A tryptophan, set in a helix right after a histidine, is the most distinctive residue of this binding site. It belongs to a DUF2218 domain-containing protein from Tistrella, and the sequence shown may be just one domain. The binder is a nanobody of 126 residues.

Target: MTTIFEASVTTPLARRYMTQLAKHWSHRFAVESDAVSARIPFSGTSCCIMQASEDRLGIVVEAEDAETAGQLTGVVADHLNRFAFKDPLTITWSRRP

Starting binder: QVQLVESGGGSVQAGGSLRLSCAASGNISSFDAVGWFRQAPGKEREGVAALIRRLDYIYYADSVKGRFTVSLDNAKNTVYLQMNSLKPEDTALYYCAARVSRDVLRLSRAKRYDYWGQGTQVTVSA

Here is the predicted structure of the unmutated complex.
Amino acid sequence: MTTIFEASVTTPLARRYMTQLAKHWSHRFAVESDAVSARIPFSGTSCCIMQASEDRLGIVVEAEDAETAGQLTGVVADHLNRFAFKDPLTITWSRRP
Amino acid sequence: QVQLVESGGGSVQAGGSLRLSCAASGNISSFDAVGWFRQAPGKEREGVAALIRRLDYIYYADSVKGRFTVSLDNAKNTVYLQMNSLKPEDTALYYCAARVSRDVLRLSRAKRYDYWGQGTQVTVSA
Repeated sequence: MTTIFEASVTTPLARRYMTQLAKHWSHRFAVESDAVSARIPFSGTSCCIMQASEDRLGIVVEAEDAETAGQLTGVVADHLNRFAFKDPLTITWSRRP
Repeated sequence: QVQLVESGGGSVQAGGSLRLSCAASGNISSFDAVGWFRQAPGKEREGVAALIRRLDYIYYADSVKGRFTVSLDNAKNTVYLQMNSLKPEDTALYYCAARVSRDVLRLSRAKRYDYWGQGTQVTVSA
């Protein structure tokens, strides 16, 4: 059963962080992105999807099961906080029913 | 066909440090994951830390986060585990393991690793 986690992060740098993450992984995965959205396919059954506004970064992590999805939320949060080292982001994940 | 050889184990007092080394006979850059597992007497083997190349991510078990650091020396074809602030509960046989498959994202699952060393003993006394 596909498992989906979501987070919404308030930051004035939402587009910057999204773009940095998409670029970081563009050499390793078939990333699709534009100015306000990005999709990072980690595998055939798992991905990260981001939507950025002026002050909010929406993040979705999807995977084939809860263990994989949970681990990938940690991976995504870790990478975003590398970019936000001076002002660490508080990223709270909610599992979609 | 790939051999992994651990070294650097030993006995140390609580609060001390050790650095484990894992020398690989094959090209270490060809592995998607290289990491460390440990097994204490009477317990199942558990993942300690792993470098996952494709994710550009280093996994650490919660019990070691902040105290242990994985690093890689490509020139020496060697993976290191720096263990600081050691506790008696860190006492275990430590194994180096490697995985070639890139379509597996199970970061800490031992059965997802293809190559294993013989292990090096770490003993931490109170």

All structures and outcomes here come from computation, and none was measured by experiment. Numbering runs sequentially along each chain, without an antibody scheme.

At the start, the binder's CDR2 residues 53 to 57 lie against the target's tryptophan, W25, and its surroundings, including H24, R28, F29, V75, H79 and R82. CDR3 reaches the target's F42 and the stretch from D65 to L72. Each trial mutates the running best, initially the starting binder, and is compared with it.

## Trial 1

Q: Could you help me understand how D56->K with L107->E affects predicted recognition of the target?

A: Predicted recognition suffers badly. The binder's D56 hydrogen-bonds to the target's H24 and forms a salt bridge with R82, while the binder's L107 packs against Q71. The variant has no reliable pose. Lysine would put a positive charge beside an arginine, a plausible problem, although the glutamate may share the blame.

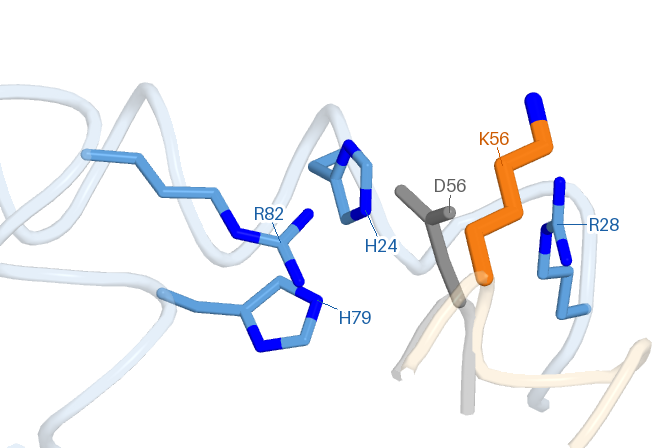
D56->K, laid onto the earlier design's pose near H24, R28, H79 and R82, with the old side chain gray, the new one orange and target residues blue. Here and below, any dashes link polar atoms that lie close in one sampled model; the text follows the consensus of the predictions, so the two can differ.

## Trial 2

Q: Does Y57->I bring stronger predicted binding than the running best?

A: No, predicted binding weakens sharply. The binder's Y57 rests on the target's V75, D78 and H79, and with isoleucine the complex cannot be modelled confidently. A short, branched side chain probably cannot cover this helical surface as a flat ring does.

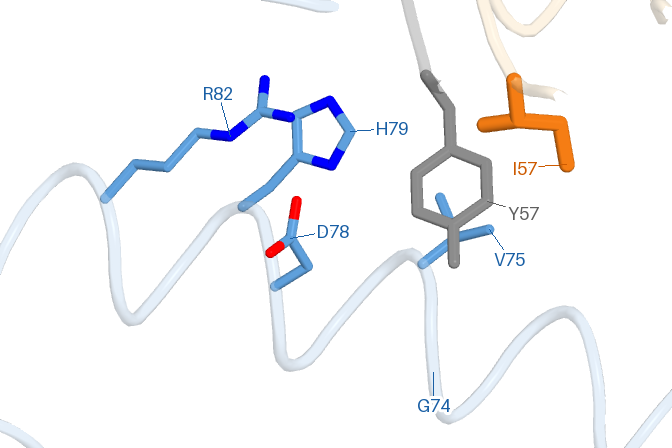
Y57->I beside the target's V75, D78 and H79.

## Trial 3

Q: Can you say whether L55->F with D56->G raises predicted binding?

A: It doesn't; it lowers the predicted binding greatly. The binder's L55 nestles among the target's F29, F42 and V75, with backbone hydrogen bonds to W25 and H79. No convincing pose emerges for the variant. Phenylalanine may crowd that pocket, while glycine gives up the salt bridge to R82 and may loosen the loop.

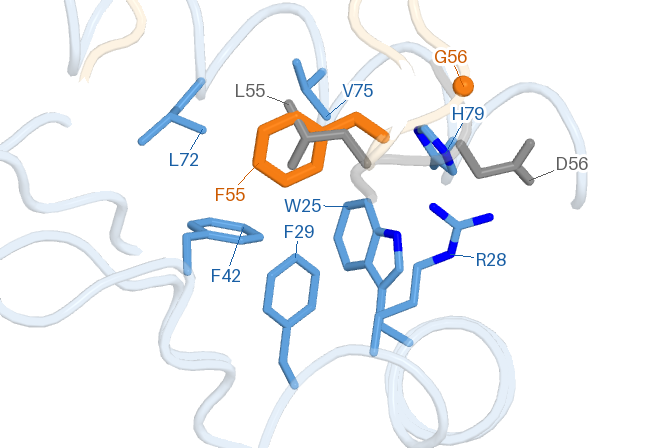
L55->F and D56->G with the target's W25, F29, F42, V75 and H79.

## Trial 4

Q: Weaker or stronger in the prediction: the binder with R106->Y and L107->F?

A: Stronger, as predicted, and this becomes the running best. The binder's R106 makes a salt bridge with the target's D65 and a hydrogen bond to T68; tyrosine instead hydrogen-bonds to E64 and D65 and leans on E64. F107 keeps the leucine's contact with Q71 and extends to V75.

Nearby, the binder's V104 gains the target's F29 and F42, and L105 shifts from L72 to T68. The rings may offer broader packing, but neither mutation can be credited separately.

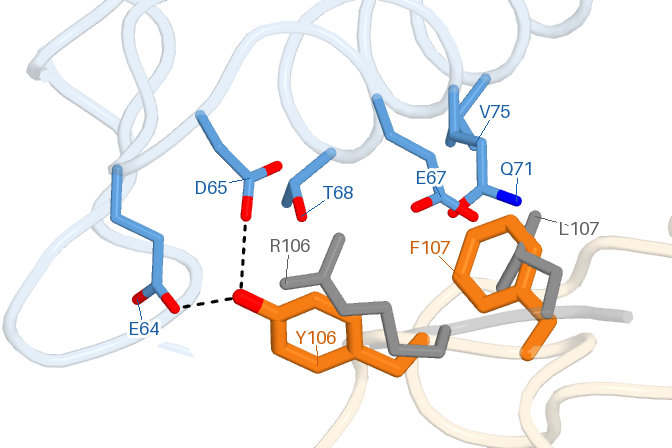
R106->Y and L107->F with the target's E64, D65, T68, Q71 and V75.

## Trial 5

Q: I wonder what Y57->F with Y106->W does to predicted recognition?

A: Predicted recognition suffers. In the running best, Y57 covers the target's G74, V75, D78 and H79; phenylalanine retains only V75 and D78. Tryptophan at 106 loses the hydrogen bonds to E64 and D65 and merely grazes that patch, and the binder's V104 leaves F29 and F42. Each mutation removes a tyrosine hydroxyl, and either could matter.

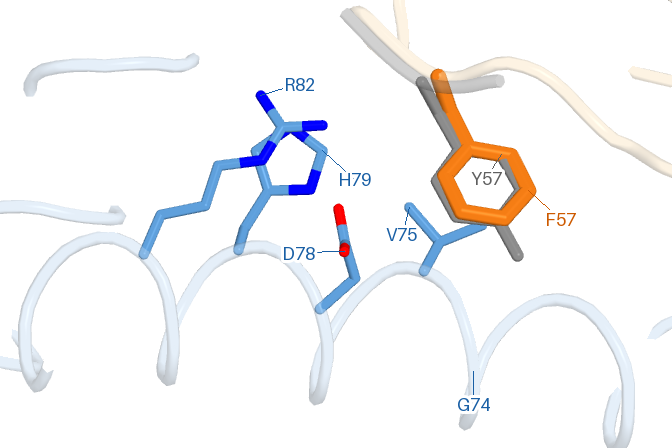
Y57->F near the target's G74, V75, D78 and H79.

## Trial 6

Q: Is D56->S with Y57->F expected to bind more strongly than the running best?

A: No, predicted binding weakens. Serine preserves the hydrogen bond to the target's H24 and the backbone bonds to H79 and R82, and adds a bond to R28. The binder's R54 also gains a backbone bond to W25. However, the R82 salt bridge and the packing on H24 disappear, and F57 again misses G74 and H79. The added bonds apparently do not make up for these losses.

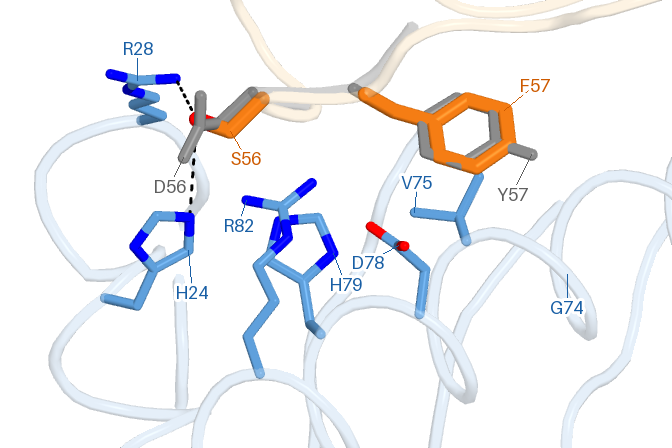
D56->S and Y57->F among the target's H24, R28, V75, D78, H79 and R82.

## Trial 7

Q: Would you say that D56->H with Y106->I raises predicted binding?

A: It doesn't; predicted binding falls a long way. Histidine still packs against the target's H24 and bonds to R28, but loses the H24 hydrogen bond and the R82 salt bridge. Isoleucine lies on E67 and T68, with no hydroxyl to offer E64 or D65.

The binder's F107 gains a backbone bond to the target's Q71, while Y57 slips off H79 and V104 off F29 and F42. Losing polar anchors in both loops is a likely explanation.

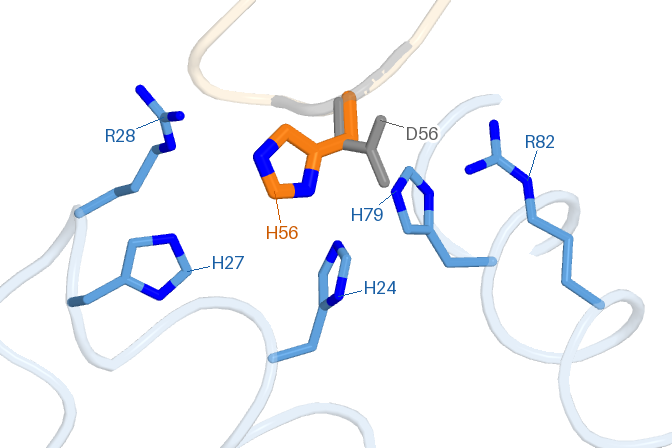
D56->H near the target's H24, R28, H79 and R82.

## Trial 8

Q: Weaker or stronger, as modelled: the binder with R54->A and Y57->W?

A: Much weaker, as modelled. The binder's R54 bonds to the backbone of the target's R28 and packs against F29, whereas alanine hardly reaches either. Tryptophan covers V75, D78 and H79 but misses G74. The binder's L55 also loses its backbone bond to W25, and F107 its contact with V75. Too little side chain at 54, too much at 57, or both may unseat the loop.

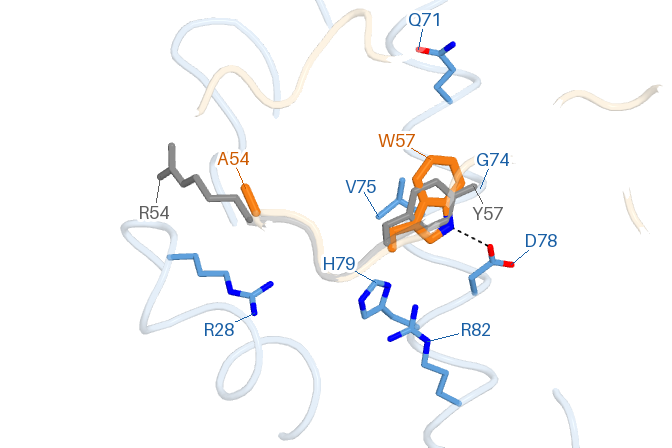
R54->A and Y57->W with the target's R28, G74, V75, D78 and H79.

## Trial 9

Q: Could you explain the effect of Y59->R on predicted recognition?

A: Predicted recognition suffers. The binder's Y59 only brushes the target's Q71, and arginine finds no lasting contact. So small a change in contacts does not explain the decline.

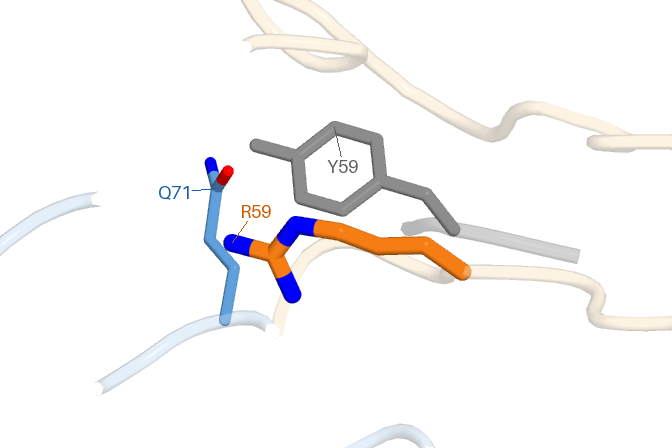
Y59->R with the target's Q71.

## Trial 10

Q: Does L55->K produce stronger predicted binding than the running best?

A: No, predicted binding weakens greatly. Leucine sits among the target's F29, F42 and V75, and with lysine no dependable pose is found. This mutation stands alone, so the loss belongs to position 55. The likely cost is burying a charge among nonpolar side chains.

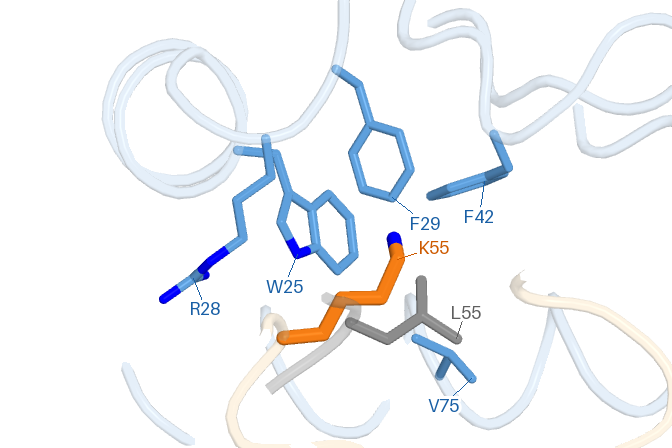
L55->K, laid onto the earlier design's pose, with the target's W25, F29, F42 and V75.

## Trial 11

Q: Can you tell whether R54->Y with Y59->T raises predicted binding?

A: It doesn't; it lowers the predicted binding steeply. The binder's R54 engages the target's R28 and F29, and Y59 skims Q71, but the variant cannot be placed with confidence. A rigid ring may fit poorly at 54. Since replacing Y59 alone is unfavorable in trial 9, the threonine is also suspect.

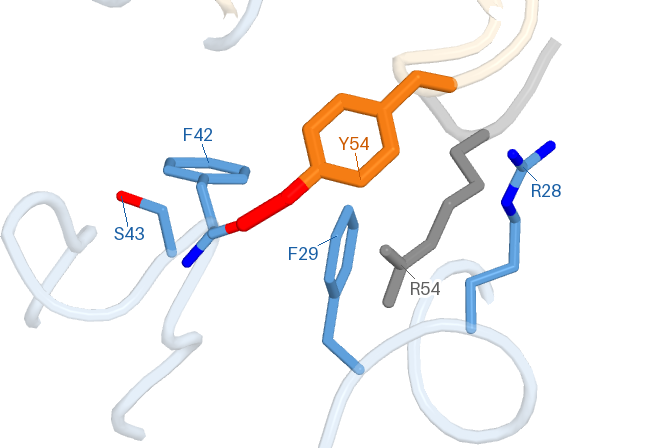
R54->Y near the target's R28, F29 and F42.

## Trial 12

Q: Weaker or stronger, by computation: the binder with L105->F?

A: Stronger, by computation, and this is the new running best. Leucine packs against the target's T68, while phenylalanine spans F42, T68 and L72. The binder's Y106 gains a backbone bond to Q71, although Y57 loses H79 and V104 loses F29 and F42. The gain may come from the wider packing or from the resettling of CDR3.

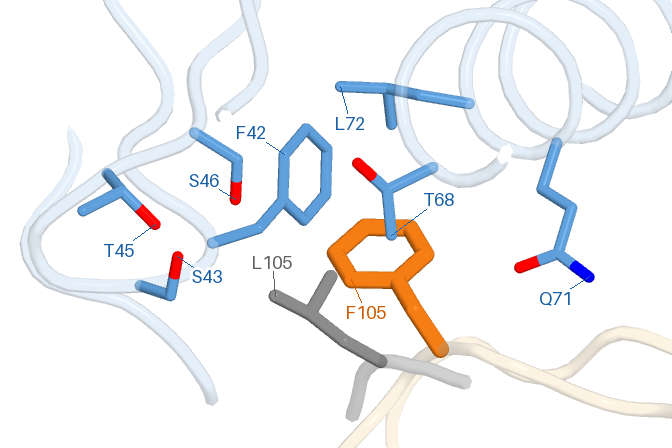
L105->F with the target's F42, T68, Q71 and L72.

## Trial 13

Q: I wonder how F105->S affects predicted recognition?

A: Predicted recognition looks essentially the same, and the running best keeps F105. Serine holds on to the target's T68 but gives up F42 and L72. The binder's L55 picks up L72 and V104 regains F29, while Y106 loses its bond to E64 and its packing on T68. Neighbors seem to compensate, so a ring at 105 appears dispensable.

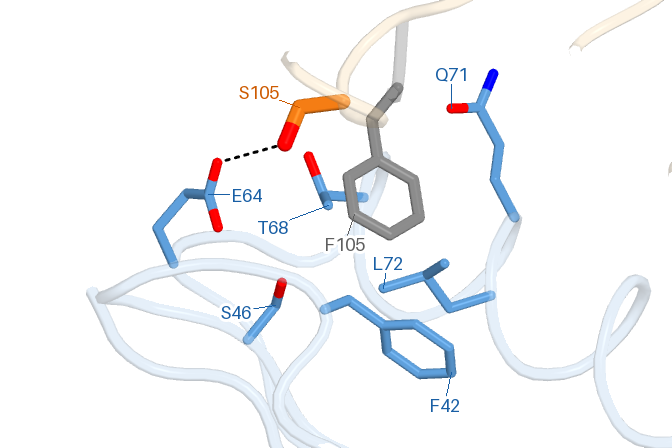
F105->S with the target's F42, T68, Q71 and L72.

## Trial 14

Q: Does R54->Y with L55->G give stronger predicted binding than the running best?

A: No, predicted binding weakens severely. The binder's R54 and L55 both press on the target's F29, and L55 also on F42 and V75. No trustworthy pose remains. Glycine would leave that pocket empty, and tyrosine at 54 is once more paired with another mutation, so its own effect is uncertain.

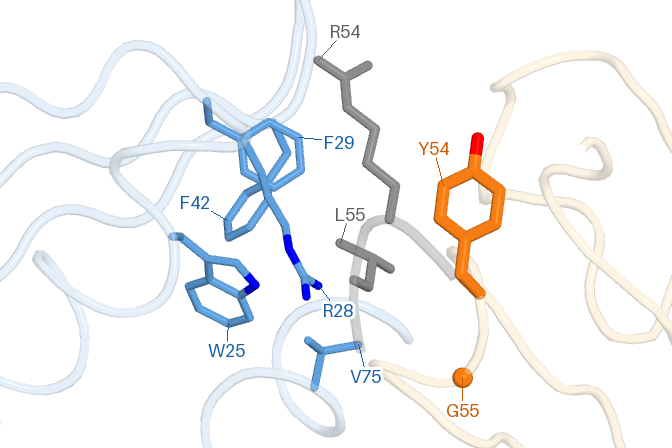
R54->Y and L55->G, laid onto the earlier design's pose, with the target's R28, F29, F42 and V75.

## Trial 15

Q: Would you say that Y57->L with Y106->W raises predicted binding?

A: It doesn't; predicted binding drops heavily. The binder's Y57 lies on the target's G74, V75 and D78, while Y106 hydrogen-bonds to E64 and D65 and packs against E67 and T68. The variant's placement is unresolved. Leucine echoes isoleucine in trial 2, suggesting that 57 needs a ring, though tryptophan may contribute.

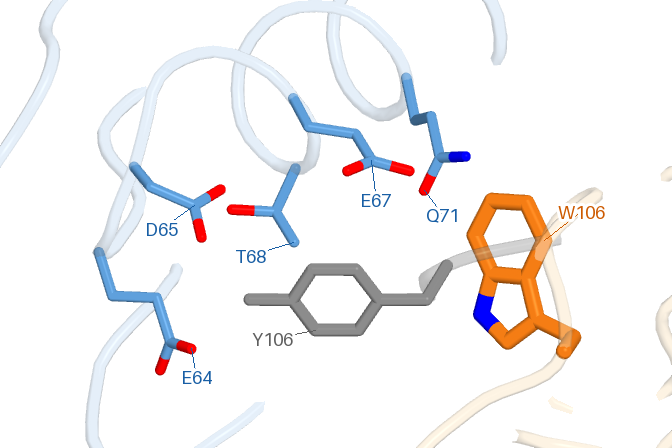
Y106->W, laid onto the earlier design's pose, with the target's E64, D65, E67 and T68.

## Trial 16

Q: Weaker or stronger in the prediction: the binder with R54->V and F105->S?

A: Stronger, as predicted, and both mutations are kept. Valine still packs against the target's F29 and bonds to R28 through its own backbone. Serine trades packing on F42 and L72 for hydrogen bonds to T68 and Q71. The binder's L55 gains L72, V104 gains F42, and Y106 bonds to T68 instead of E64 while no longer packing on T68.

F105->S alone makes no clear difference in trial 13, which points to V54, by itself or in concert with serine. Perhaps it preserves packing while removing a positive charge near the target's R28.

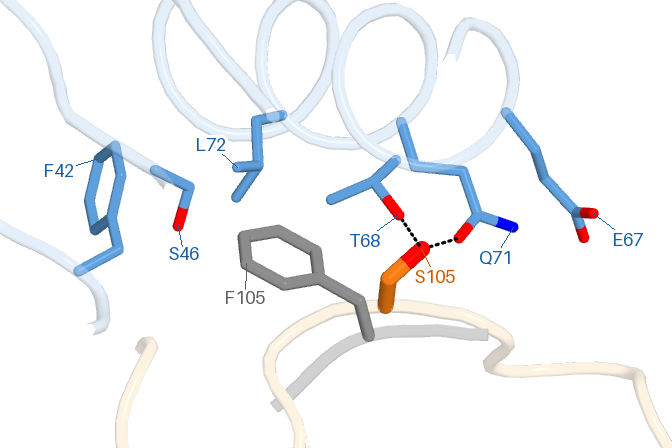
F105->S with the target's F42, T68, Q71 and L72.

## What the target wants

The best design overall is that of trial 16. It carries R54->V, L105->S, R106->Y and L107->F relative to the start, is predicted to bind far better, and has a confidently modelled interface.

Final binder: QVQLVESGGGSVQAGGSLRLSCAASGNISSFDAVGWFRQAPGKEREGVAALIRVLDYIYYADSVKGRFTVSLDNAKNTVYLQMNSLKPEDTALYYCAARVSRDVSYFSRAKRYDYWGQGTQVTVSA

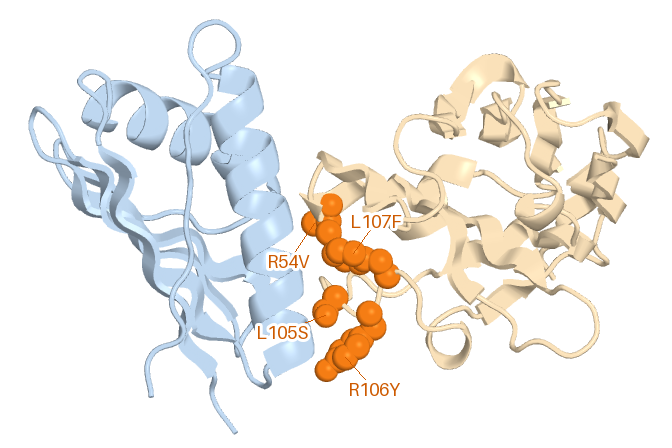
The whole final complex, with the target pale blue, the binder pale orange and side chains that differ from the start as orange spheres.

In CDR2, the predictions favor leucine at 55 for the target's F29, F42, L72 and V75, aspartate at 56 for H24 and R82, and tyrosine at 57 over V75 and D78. Compact valine suits 54, beside the target's F29, and backbone bonds from the binder's 53 to 56 fasten the loop to W25, R28, H79 and R82.

In CDR3, they favor tyrosine at 106, bonding to the target's D65 and T68, together with phenylalanine at 107 over Q71 and V75. Position 105 accepts either a ring that packs or a serine that hydrogen-bonds. The binder's V104, against the target's F42 and L72, and R109, paired with E67, also contribute contacts but are never varied.

The predictions argue most directly against lysine at 55, isoleucine at 57 and arginine at 59. On the less certain evidence of paired mutations, they also discourage losing the acid at 56, resizing L55, other replacements for Y57, alanine or tyrosine at 54, tryptophan or isoleucine at 106, and glutamate at 107.